# A minibinder interface on a Vagococcus PTS EIIA protein

The target was a PTS EIIA type-1 domain-containing protein from Vagococcus entomophilus, or possibly a single domain of it.

Target sequence: MALYAPIHGKILALEGLRPHPLAKKLVGDGFAVLPFQGKVVAPFEGKIEAILANNHTIVLIEKNGLKVLIHIGVNTKQAPMEYFTLQRNVGDTVFPGEELVHFDLVKLKENGYDSRTMVIFPEVFMEQQLSIYARNEVRELEFLGEIFEGVTE

Its site spanned strands, loops and helical segments, with leucine, valine and proline side chains lying among histidines and charged residues. The binder was a helical protein of 67 residues.

Starting binder: SAARRRAVALGRRNFAELGFTPDQRRELVDILADLLDEFAGKRVPTRVLVLAAIEQGEVNFERRRRQ

A model of the two together, with the target as the first chain:
């Protein structure tokens, strides 16, 4: 399955962002983005299953069942709710490029918050593998990697 | 429910493996239980809720250390 960027920014390794090294075993594999814009778009056709933590975290389910977690910022749970504005509702069907959340990147930076955004595939650990090919900047909907669904090993 | 009890047990095991203190683990379990109730019936993997509990707990623990 081809993966497209849900956010414009610089690609980062996921491992450097988690507050506890072992916590990543709990959630699966992924990547991070240092955002250049305060906008998250749907990277595929799917559904918004849940929104957690004051609009910081979106759980998407891709049309064929792939679950994706988009976690906006590191330790931004304390950031004011008004920095995050939903563009969609839980239960909505979404298509690539549809805006999901706006966040105030300027206010996050001005108030000392870390805007680095994690894209996590919580069920990629069994017969699936994640390969990220992008090495620097990605734009929204730019091809950045692949998940091999049931065809690896 | 049986599913909720299994999810709490998973959380407890992971919190212990990650080296949280007994007091911290008790708070993390309470946070996880609230998340399980909030997202009951949703297709949110339990492991995502366990991570969310850890993140909230660490914010709380850090806030108390600075006070």
């Amino acid at each position: 399955m081809a993966l497209y960027a849900p956010i414009h920014g610089k690609i980062l390794a996921l491992e450097g962002l988690r507050p506890h090294p072992l916590a990543k075993k709990l959630v699966g594999d992924g990547f991070a983005v240092l955002p250049f814009q305060g906008k998250v778009v749907a990277p595929f056709e799917g559904k918004i299953e849940a929104i957690l933590a004051n609009n910081h975290t979106i759980v998407l389910i891709e049309k064929n069942g792939l679950k994706v977690l988009i976690h906006i910022g590191v330790n931004t749970k304390q950031a004011p709710m008004e920095y995050f504005t939903l563009q969609r509702n839980v239960g909505d069907t979404v298509f690539p490029g549809e805006e999901l959340v706006h966040f105030d990147l300027v206010k996050l930076k001005e108030n000392g918050y870390d805007s680095r955004t994690m894209v996590i595939f919580p069920e990629v650990f069994m017969e699936q593998q994640l390969s990220i090919y992008a090495r620097n900047e990605v734009r929204e909907l730019e091809f950045l990697g692949e998940i091999f669904e049931g065809v690896t090993e | 429910s049986a599913a909720r009890r299994r999810a709490v047990a998973l959380g407890r095991r992971n919190f212990a493996e990650l080296g949280f203190t007994p007091d911290q683990r008790r708070e993390l379990v309470d946070i996880l239980a609230d998340l399980l109730d909030e997202f009951a019936g949703k297709r949110v993997p339990t492991r995502v809720l366990v991570l969310a509990a850890i993140e909230q707990g660490e914010v709380n623990f850090e806030r108390r250390r600075r006070q």

All structures and binding outcomes described here were computational predictions, not measurements. Each variant was built on the best design so far, called the template, and compared with it. Substitutions were carried forward only when the variant surpassed the template. Residues belong to the binder unless identified as the target's.

## Helix 3 and the surrounding contacts

The first variant combined p.Arg47Val and p.Val59Asn in helix 3, where Arg47 had rested against target Leu26 and Val59 against target Gln78. Binding under this pair was predicted to be impaired. The variant could not be placed reliably on the target. Valine may have lacked the reach of arginine, although neither substitution was tested alone.

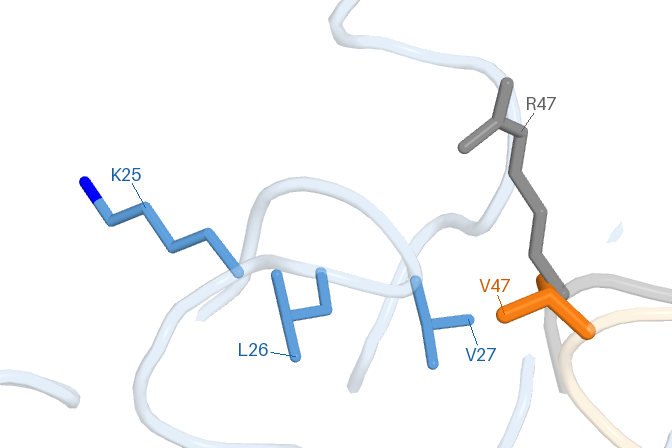
The p.Arg47Val site, with the old side chain in gray, the new one in orange, and target Lys25, Leu26 and Val27 in blue. The close-ups each come from a single predicted structure, whose polar contacts are dashed; the text follows the consensus of the predictions, so the two can differ.

Next came p.Leu18His and p.Arg43Leu. Leu18 in helix 1 had touched target Leu22. Arg43, in the loop before helix 3, had lain against target Ile61 and Glu49, holding the latter through a salt bridge and a backbone hydrogen bond. With both substitutions, the predicted binder ranked far below the template. No dependable pose emerged, and either a more polar helix 1 or the altered loop could have been responsible.

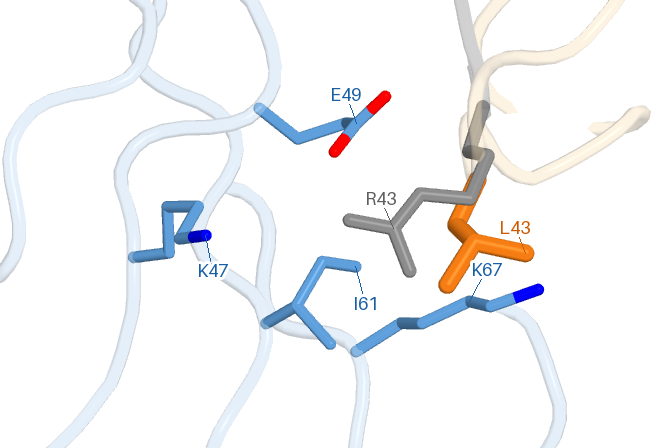
Close-up of p.Arg43Leu with target Lys47, Glu49, Ile61 and Lys67.

The substitution p.Glu55Arg changed a helix 3 glutamate that had touched and hydrogen-bonded to target His71. With it applied, modelled binding was greatly reduced. The new contacts were unresolved, but a longer side chain of opposite charge probably suited the histidine's surroundings poorly.

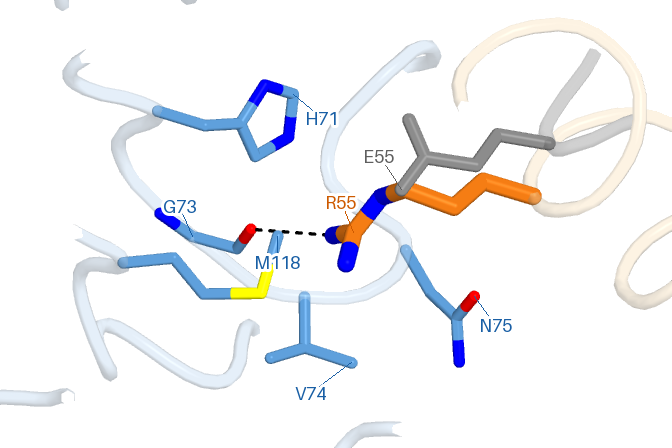
Close-up of p.Glu55Arg with target His71, Val74 and Asn75.

Another variant paired p.Phe39Val in helix 2 with p.Arg47Leu. Phe39 had covered target Ala50 and Leu52, while Arg47 had met target Leu26. Predicted binding was impaired, and the binder's position was uncertain. Both replacements were hydrophobic, so the cost may have come from losing the ring's breadth or the arginine's length and polar tip.

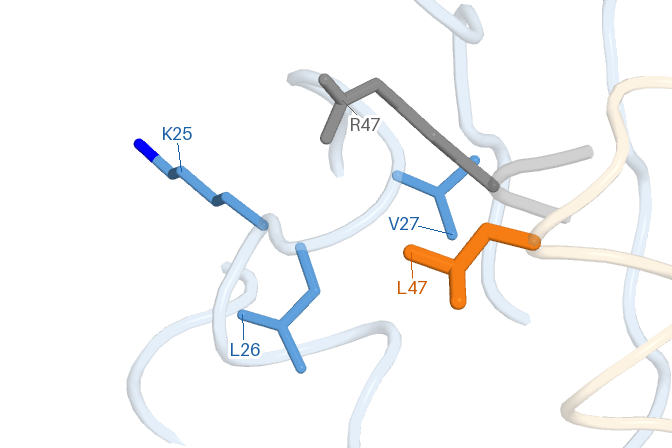
The p.Arg47Leu site beside target Lys25, Leu26 and Val27.

The pair p.Glu17Phe and p.Arg43Lys altered a helix 1 residue with no lasting target contact and the loop partner of target Glu49 and Ile61. The variant was expected to rank below the template as a binder. It had no reliable pose. Lysine kept the positive charge, which evidently did not suffice in this combination.

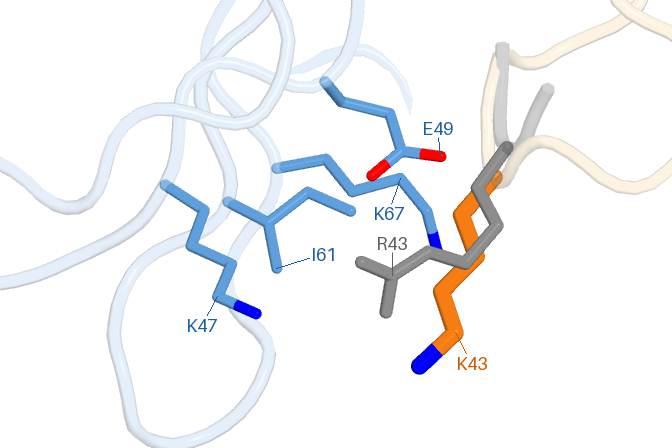
The p.Arg43Lys site beside target Lys47, Glu49, Ile61 and Lys67.

Both p.Asn14Gln and p.Val50Ile faced target Leu26, which Asn14 had contacted from helix 1 and Val50 had only grazed from helix 3. With these applied, computed binding was maintained, and the template stayed unchanged. Gln14 kept the contact and Ile50 now leaned on the same leucine, suggesting room for slightly larger side chains but little net benefit.

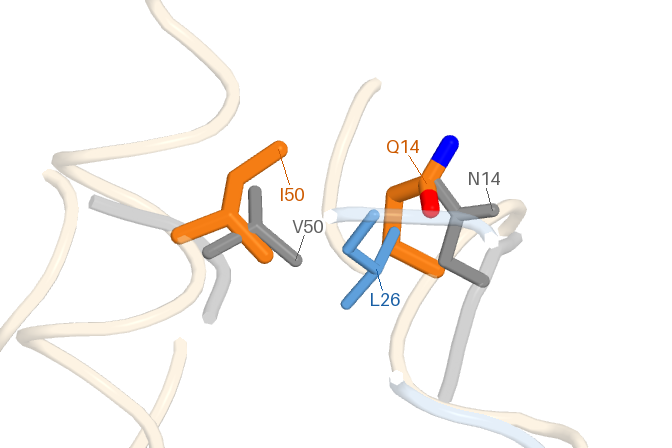
The substitutions p.Asn14Gln and p.Val50Ile around target Leu26.

## The loop and the face of helix 3

On its own, p.Arg43Trp replaced the arginine that had paired with target Glu49 and touched target Ile61. Binding was predicted to be preserved, so the substitution was not carried forward. In a shifted pose, Trp43 retained the backbone hydrogen bond and lay against target Glu49, Val59, Lys67 and Pro122. Lys42 also settled against target Glu49. Meanwhile, Asn14 left target Leu26, Pro45 left target Lys67, and Glu55 lost its hydrogen bond to target His71. The broad ring apparently compensated for these losses and for the missing salt bridge.

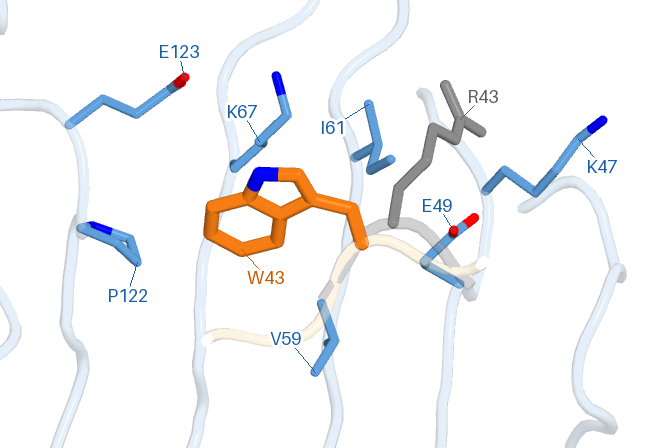
Close-up of p.Arg43Trp with target Glu49, Val59, Lys67 and Pro122.

In helix 3, p.Leu51Lys and p.Glu58Pro replaced a leucine seated on target Val27 and a glutamate that had brushed target His20. The modelled binder ranked far below the template and had no trustworthy placement. A charge at a hydrophobic contact and a proline disrupting the helix's backbone hydrogen bonds were both plausible causes.

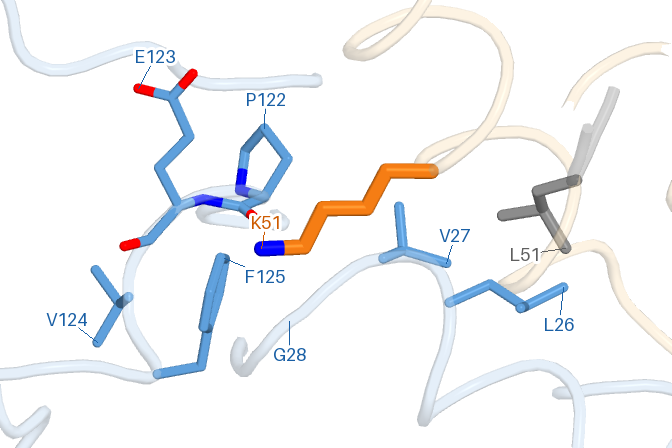
The p.Leu51Lys site near target Leu26, Val27 and Phe125, with the variant laid onto the earlier design's pose.

The following variant carried p.Val44Tyr and p.Val59Ile. Val44 in the loop had made only glancing contact with target Ala50 and Val59, and the binder's own Val59 had met target Gln78. With both applied, predicted binding was sharply reduced. No clear pose resulted. Tyrosine might have crowded the loop against the target's strands, though isoleucine also added bulk.

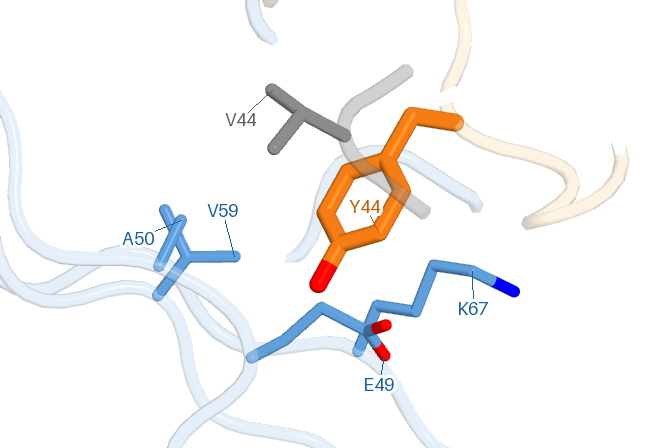
Close-up of p.Val44Tyr with target Glu49, Ala50, Val59 and Lys67.

The single substitution p.Leu51Thr changed the residue lying on target Val27. Binding under it was predicted to be severely impaired, and the new contacts could not be established. Threonine is shorter, more polar and less inclined to form helices than leucine, so this position probably needed a substantial nonpolar surface.

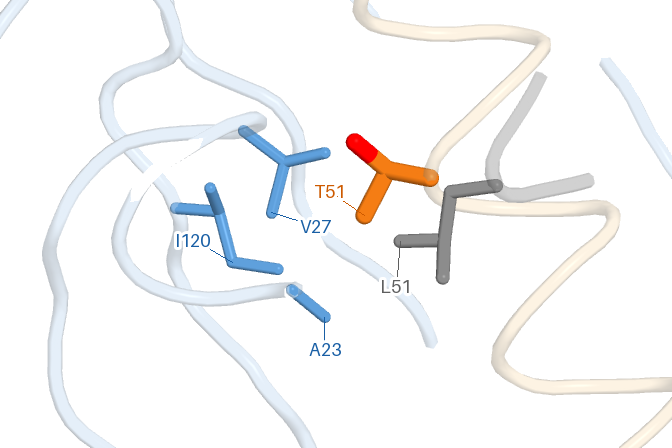
The p.Leu51Thr site beside target Ala23, Val27 and Ile120.

Also in helix 3, p.Leu49Tyr and p.Glu58Leu changed residues that had just skimmed target Leu52 and His20, respectively. The predictions ranked this binder below the template. Tyr49 made fuller contact with target Leu52, while Leu58 found no consistent partner. Exposing a hydrophobic side chain may have been costly, but the contacts did not clearly explain the result.

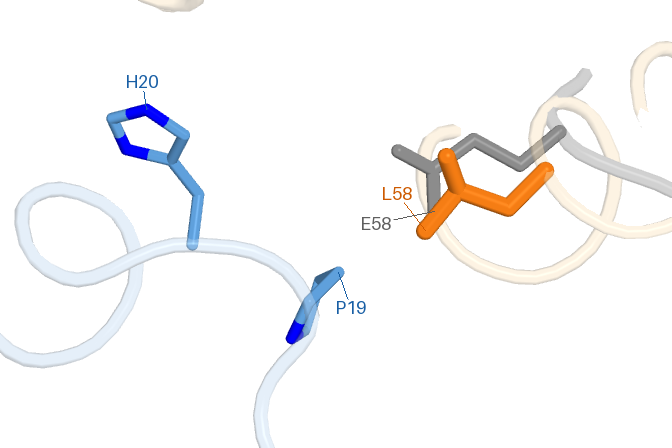
Close-up of p.Glu58Leu with target Pro19 and His20.

The substitutions p.Lys42Asn and p.Gln56Asn came together. Lys42 in the loop had lightly touched target Glu49 and Val90, while Gln56 in helix 3 had lain along target Lys77 and hydrogen-bonded to it. With these applied, computed binding was much reduced, leaving no credible pose. Asn56 may have been too short to keep that bond, although the loop change could also have contributed.

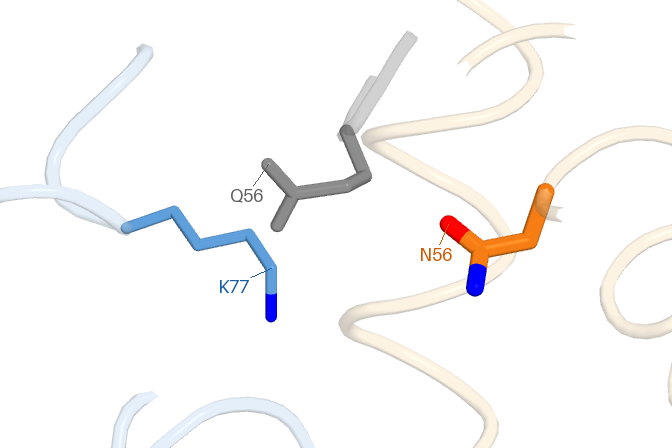
The p.Gln56Asn site near target Lys77, with the variant laid onto the earlier design's pose.

Then p.Arg43Trp returned alongside p.Glu58Tyr, changing the loop contact with target Glu49 and Ile61 and the faint contact with target His20. Predicted binding was strongly impaired, and the interface was undefined. Since Trp43 alone had been tolerated, the loss pointed to Tyr58, either by itself or combined with the tryptophan.

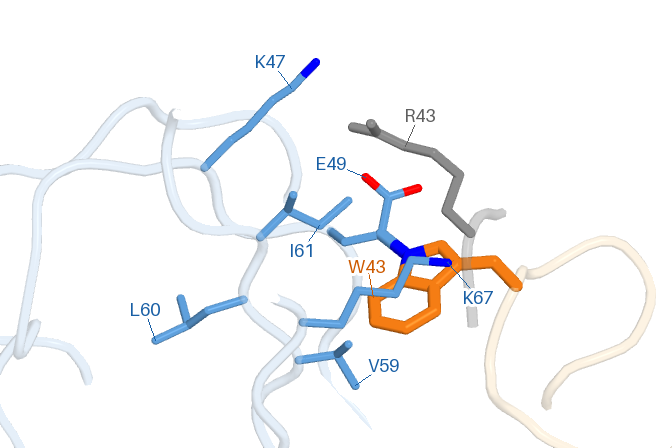
The p.Arg43Trp site beside target Glu49, Val59, Ile61 and Lys67.

## Helix 1 and the middle and end of helix 3

In helix 1, p.Leu18Lys replaced the leucine touching target Leu22. The resulting binder was predicted to rank below the template. Its placement was unreliable, but a charged side chain was probably a poor match for this leucine-rich patch.

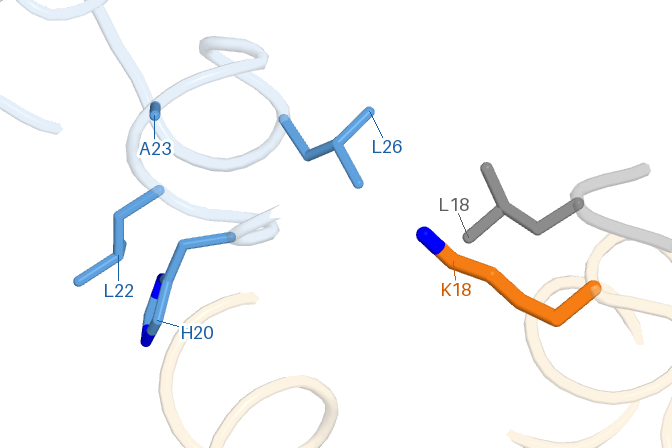
Close-up of p.Leu18Lys with target His20, Leu22, Ala23 and Leu26.

The pair p.Leu18His and p.Glu55Gln altered the partners of target Leu22 and His71. With both applied, modelled binding was greatly reduced, and no firm pose was found. Glutamine kept roughly the shape of glutamate without its charge, while histidine made position 18 more polar. Either could have mattered.

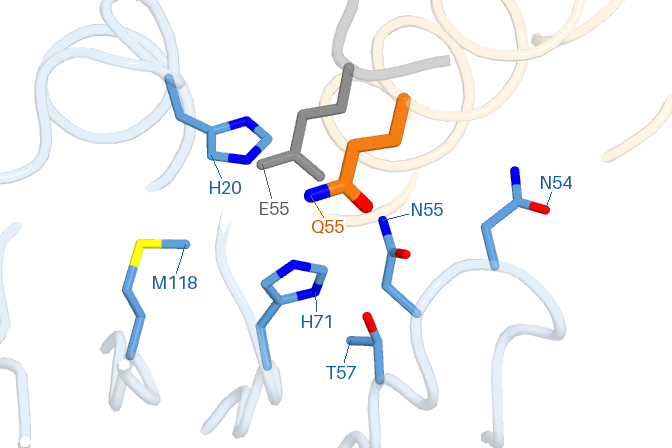
The p.Glu55Gln site beside target His20, Asn54, Thr57 and His71.

Late in helix 3, p.Val59Ser replaced the valine resting on target Gln78. Binding under this substitution was predicted to be improved, and the variant became the template. Ser59 lay against target Lys77 and formed a backbone hydrogen bond to target Gln78. Its small side chain may have let the helix approach that target loop more closely. The larger asparagine and isoleucine had appeared in poorer variants, though each with another substitution.

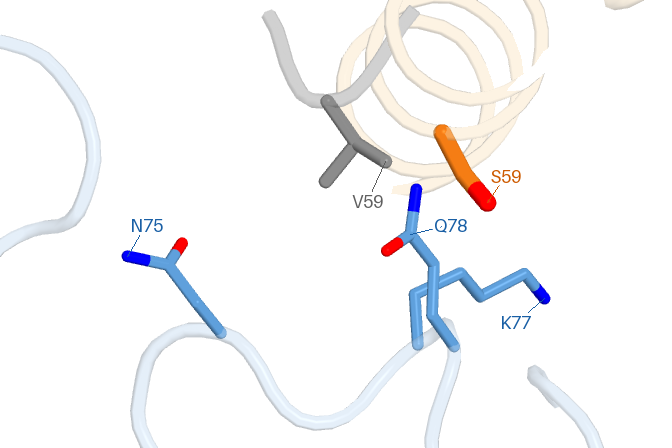
Close-up of p.Val59Ser with target Asn75, Lys77 and Gln78.

On the Ser59 template, p.Ala52Gln changed a helix 3 alanine that had scarcely reached target Leu52. The computed ranking put this binder far below the template, with no reliable pose. Despite its slight contact, alanine probably occupied a space too tight for a long polar side chain.

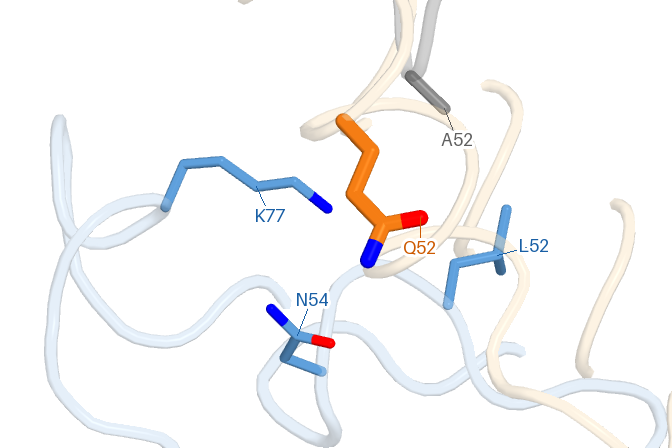
The p.Ala52Gln site near target Leu52, Asn54 and Lys77, with the variant laid onto the earlier design's pose.

The next variant combined p.Asn14Leu and p.Leu51Tyr, at positions that had contacted target Leu26 and Val27, respectively. With these applied, predicted binding was greatly enhanced, and both joined Ser59 in the template. Leu14 stayed on target Leu26. Tyr51 hydrogen-bonded to target His20 and His71 and nestled against both, as well as target Pro21, Leu22 and Leu26.

Neighbouring contacts rearranged. Leu18 moved from target Leu22 to Leu26, and Glu55 gained a hydrogen bond to target His56, while Arg47 and Val48 lost their packing against target Leu26 and Pro122, respectively. Tyrosine plausibly suited this mixed surface by offering a ring to the nonpolar residues and a hydroxyl to the histidines. Leu14 also supplied a better hydrophobic match, however, so the gain could not be assigned to either alone.

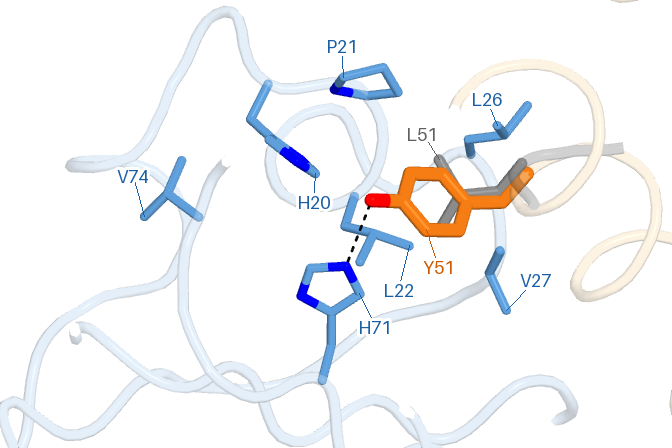
Close-up of p.Leu51Tyr with target His20, Pro21, Leu22, Leu26 and His71.

On that template, p.Phe39His and p.Glu55Arg changed the ring covering target Ala50 and Leu52 and the glutamate that now bonded to target His56 and touched target Lys77. Binding was predicted to be impaired. The binder adopted a different pose, in which His39 had no persistent contact and Arg55 formed a salt bridge with target Glu49. That new ion pair apparently did not make up for the arrangement it replaced.

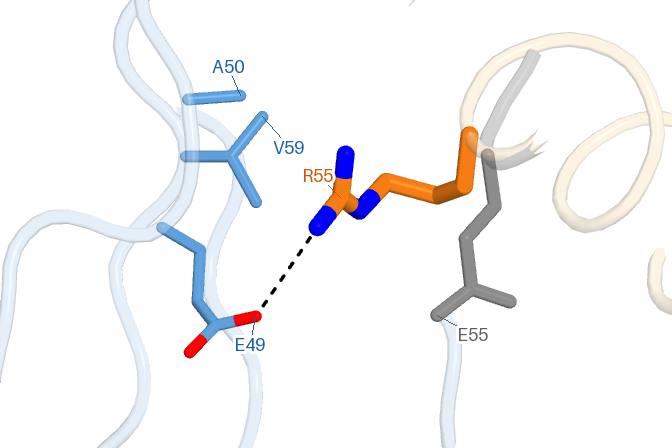
The p.Glu55Arg site near target Glu49, Ala50 and Val59, with the old binder laid onto the new pose.

## The whole interface

The best design carried p.Asn14Leu, p.Leu51Tyr and p.Val59Ser. It was predicted to bind far better than the starting design, and its interface was modelled with confidence.

Final binder: SAARRRAVALGRRLFAELGFTPDQRRELVDILADLLDEFAGKRVPTRVLVYAAIEQGESNFERRRRQ

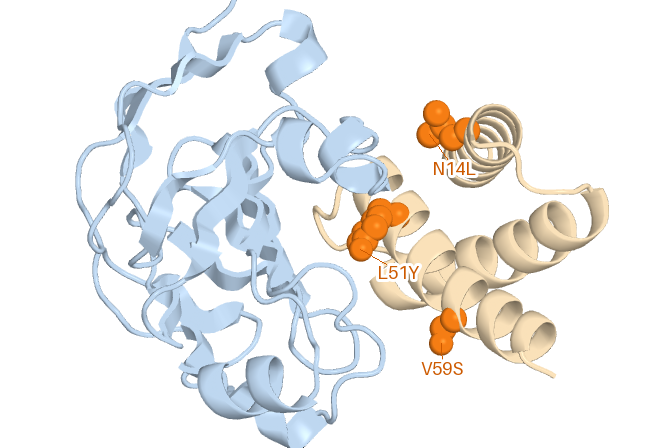
The final complex, with the target in pale blue, the binder in pale orange, and side chains that differ from the start as orange spheres.

The predictions favored tyrosine at position 51, bridging target His20 and His71, together with nonpolar side chains at positions 14, 18 and 50 around target Leu26. Arg47 bonded to that leucine's backbone and lay against target Val27 and Phe125, while Val48 met target Leu69. Along helix 3, the preferred design kept a small Ala52, an acidic Glu55 facing target His56, and a small Ser59 beside target Lys77.

Elsewhere, Phe39 covered target Ala50 and Leu52, and Pro45 met target Lys67 and Pro122. Position 43 accepted arginine or tryptophan, both of which combined extensive packing with a backbone hydrogen bond to target Glu49.

Single substitutions argued most directly against lysine at 18, threonine at 51, glutamine at 52 and arginine at 55. Paired substitutions also suggested caution about shrinking Phe39, Arg47 or Gln56, enlarging Val44, or replacing Glu58. Overall, the predictions favored nonpolar cover for the target's leucines, hydrogen-bond partners for its histidines, and little bulk at positions 52 and 59.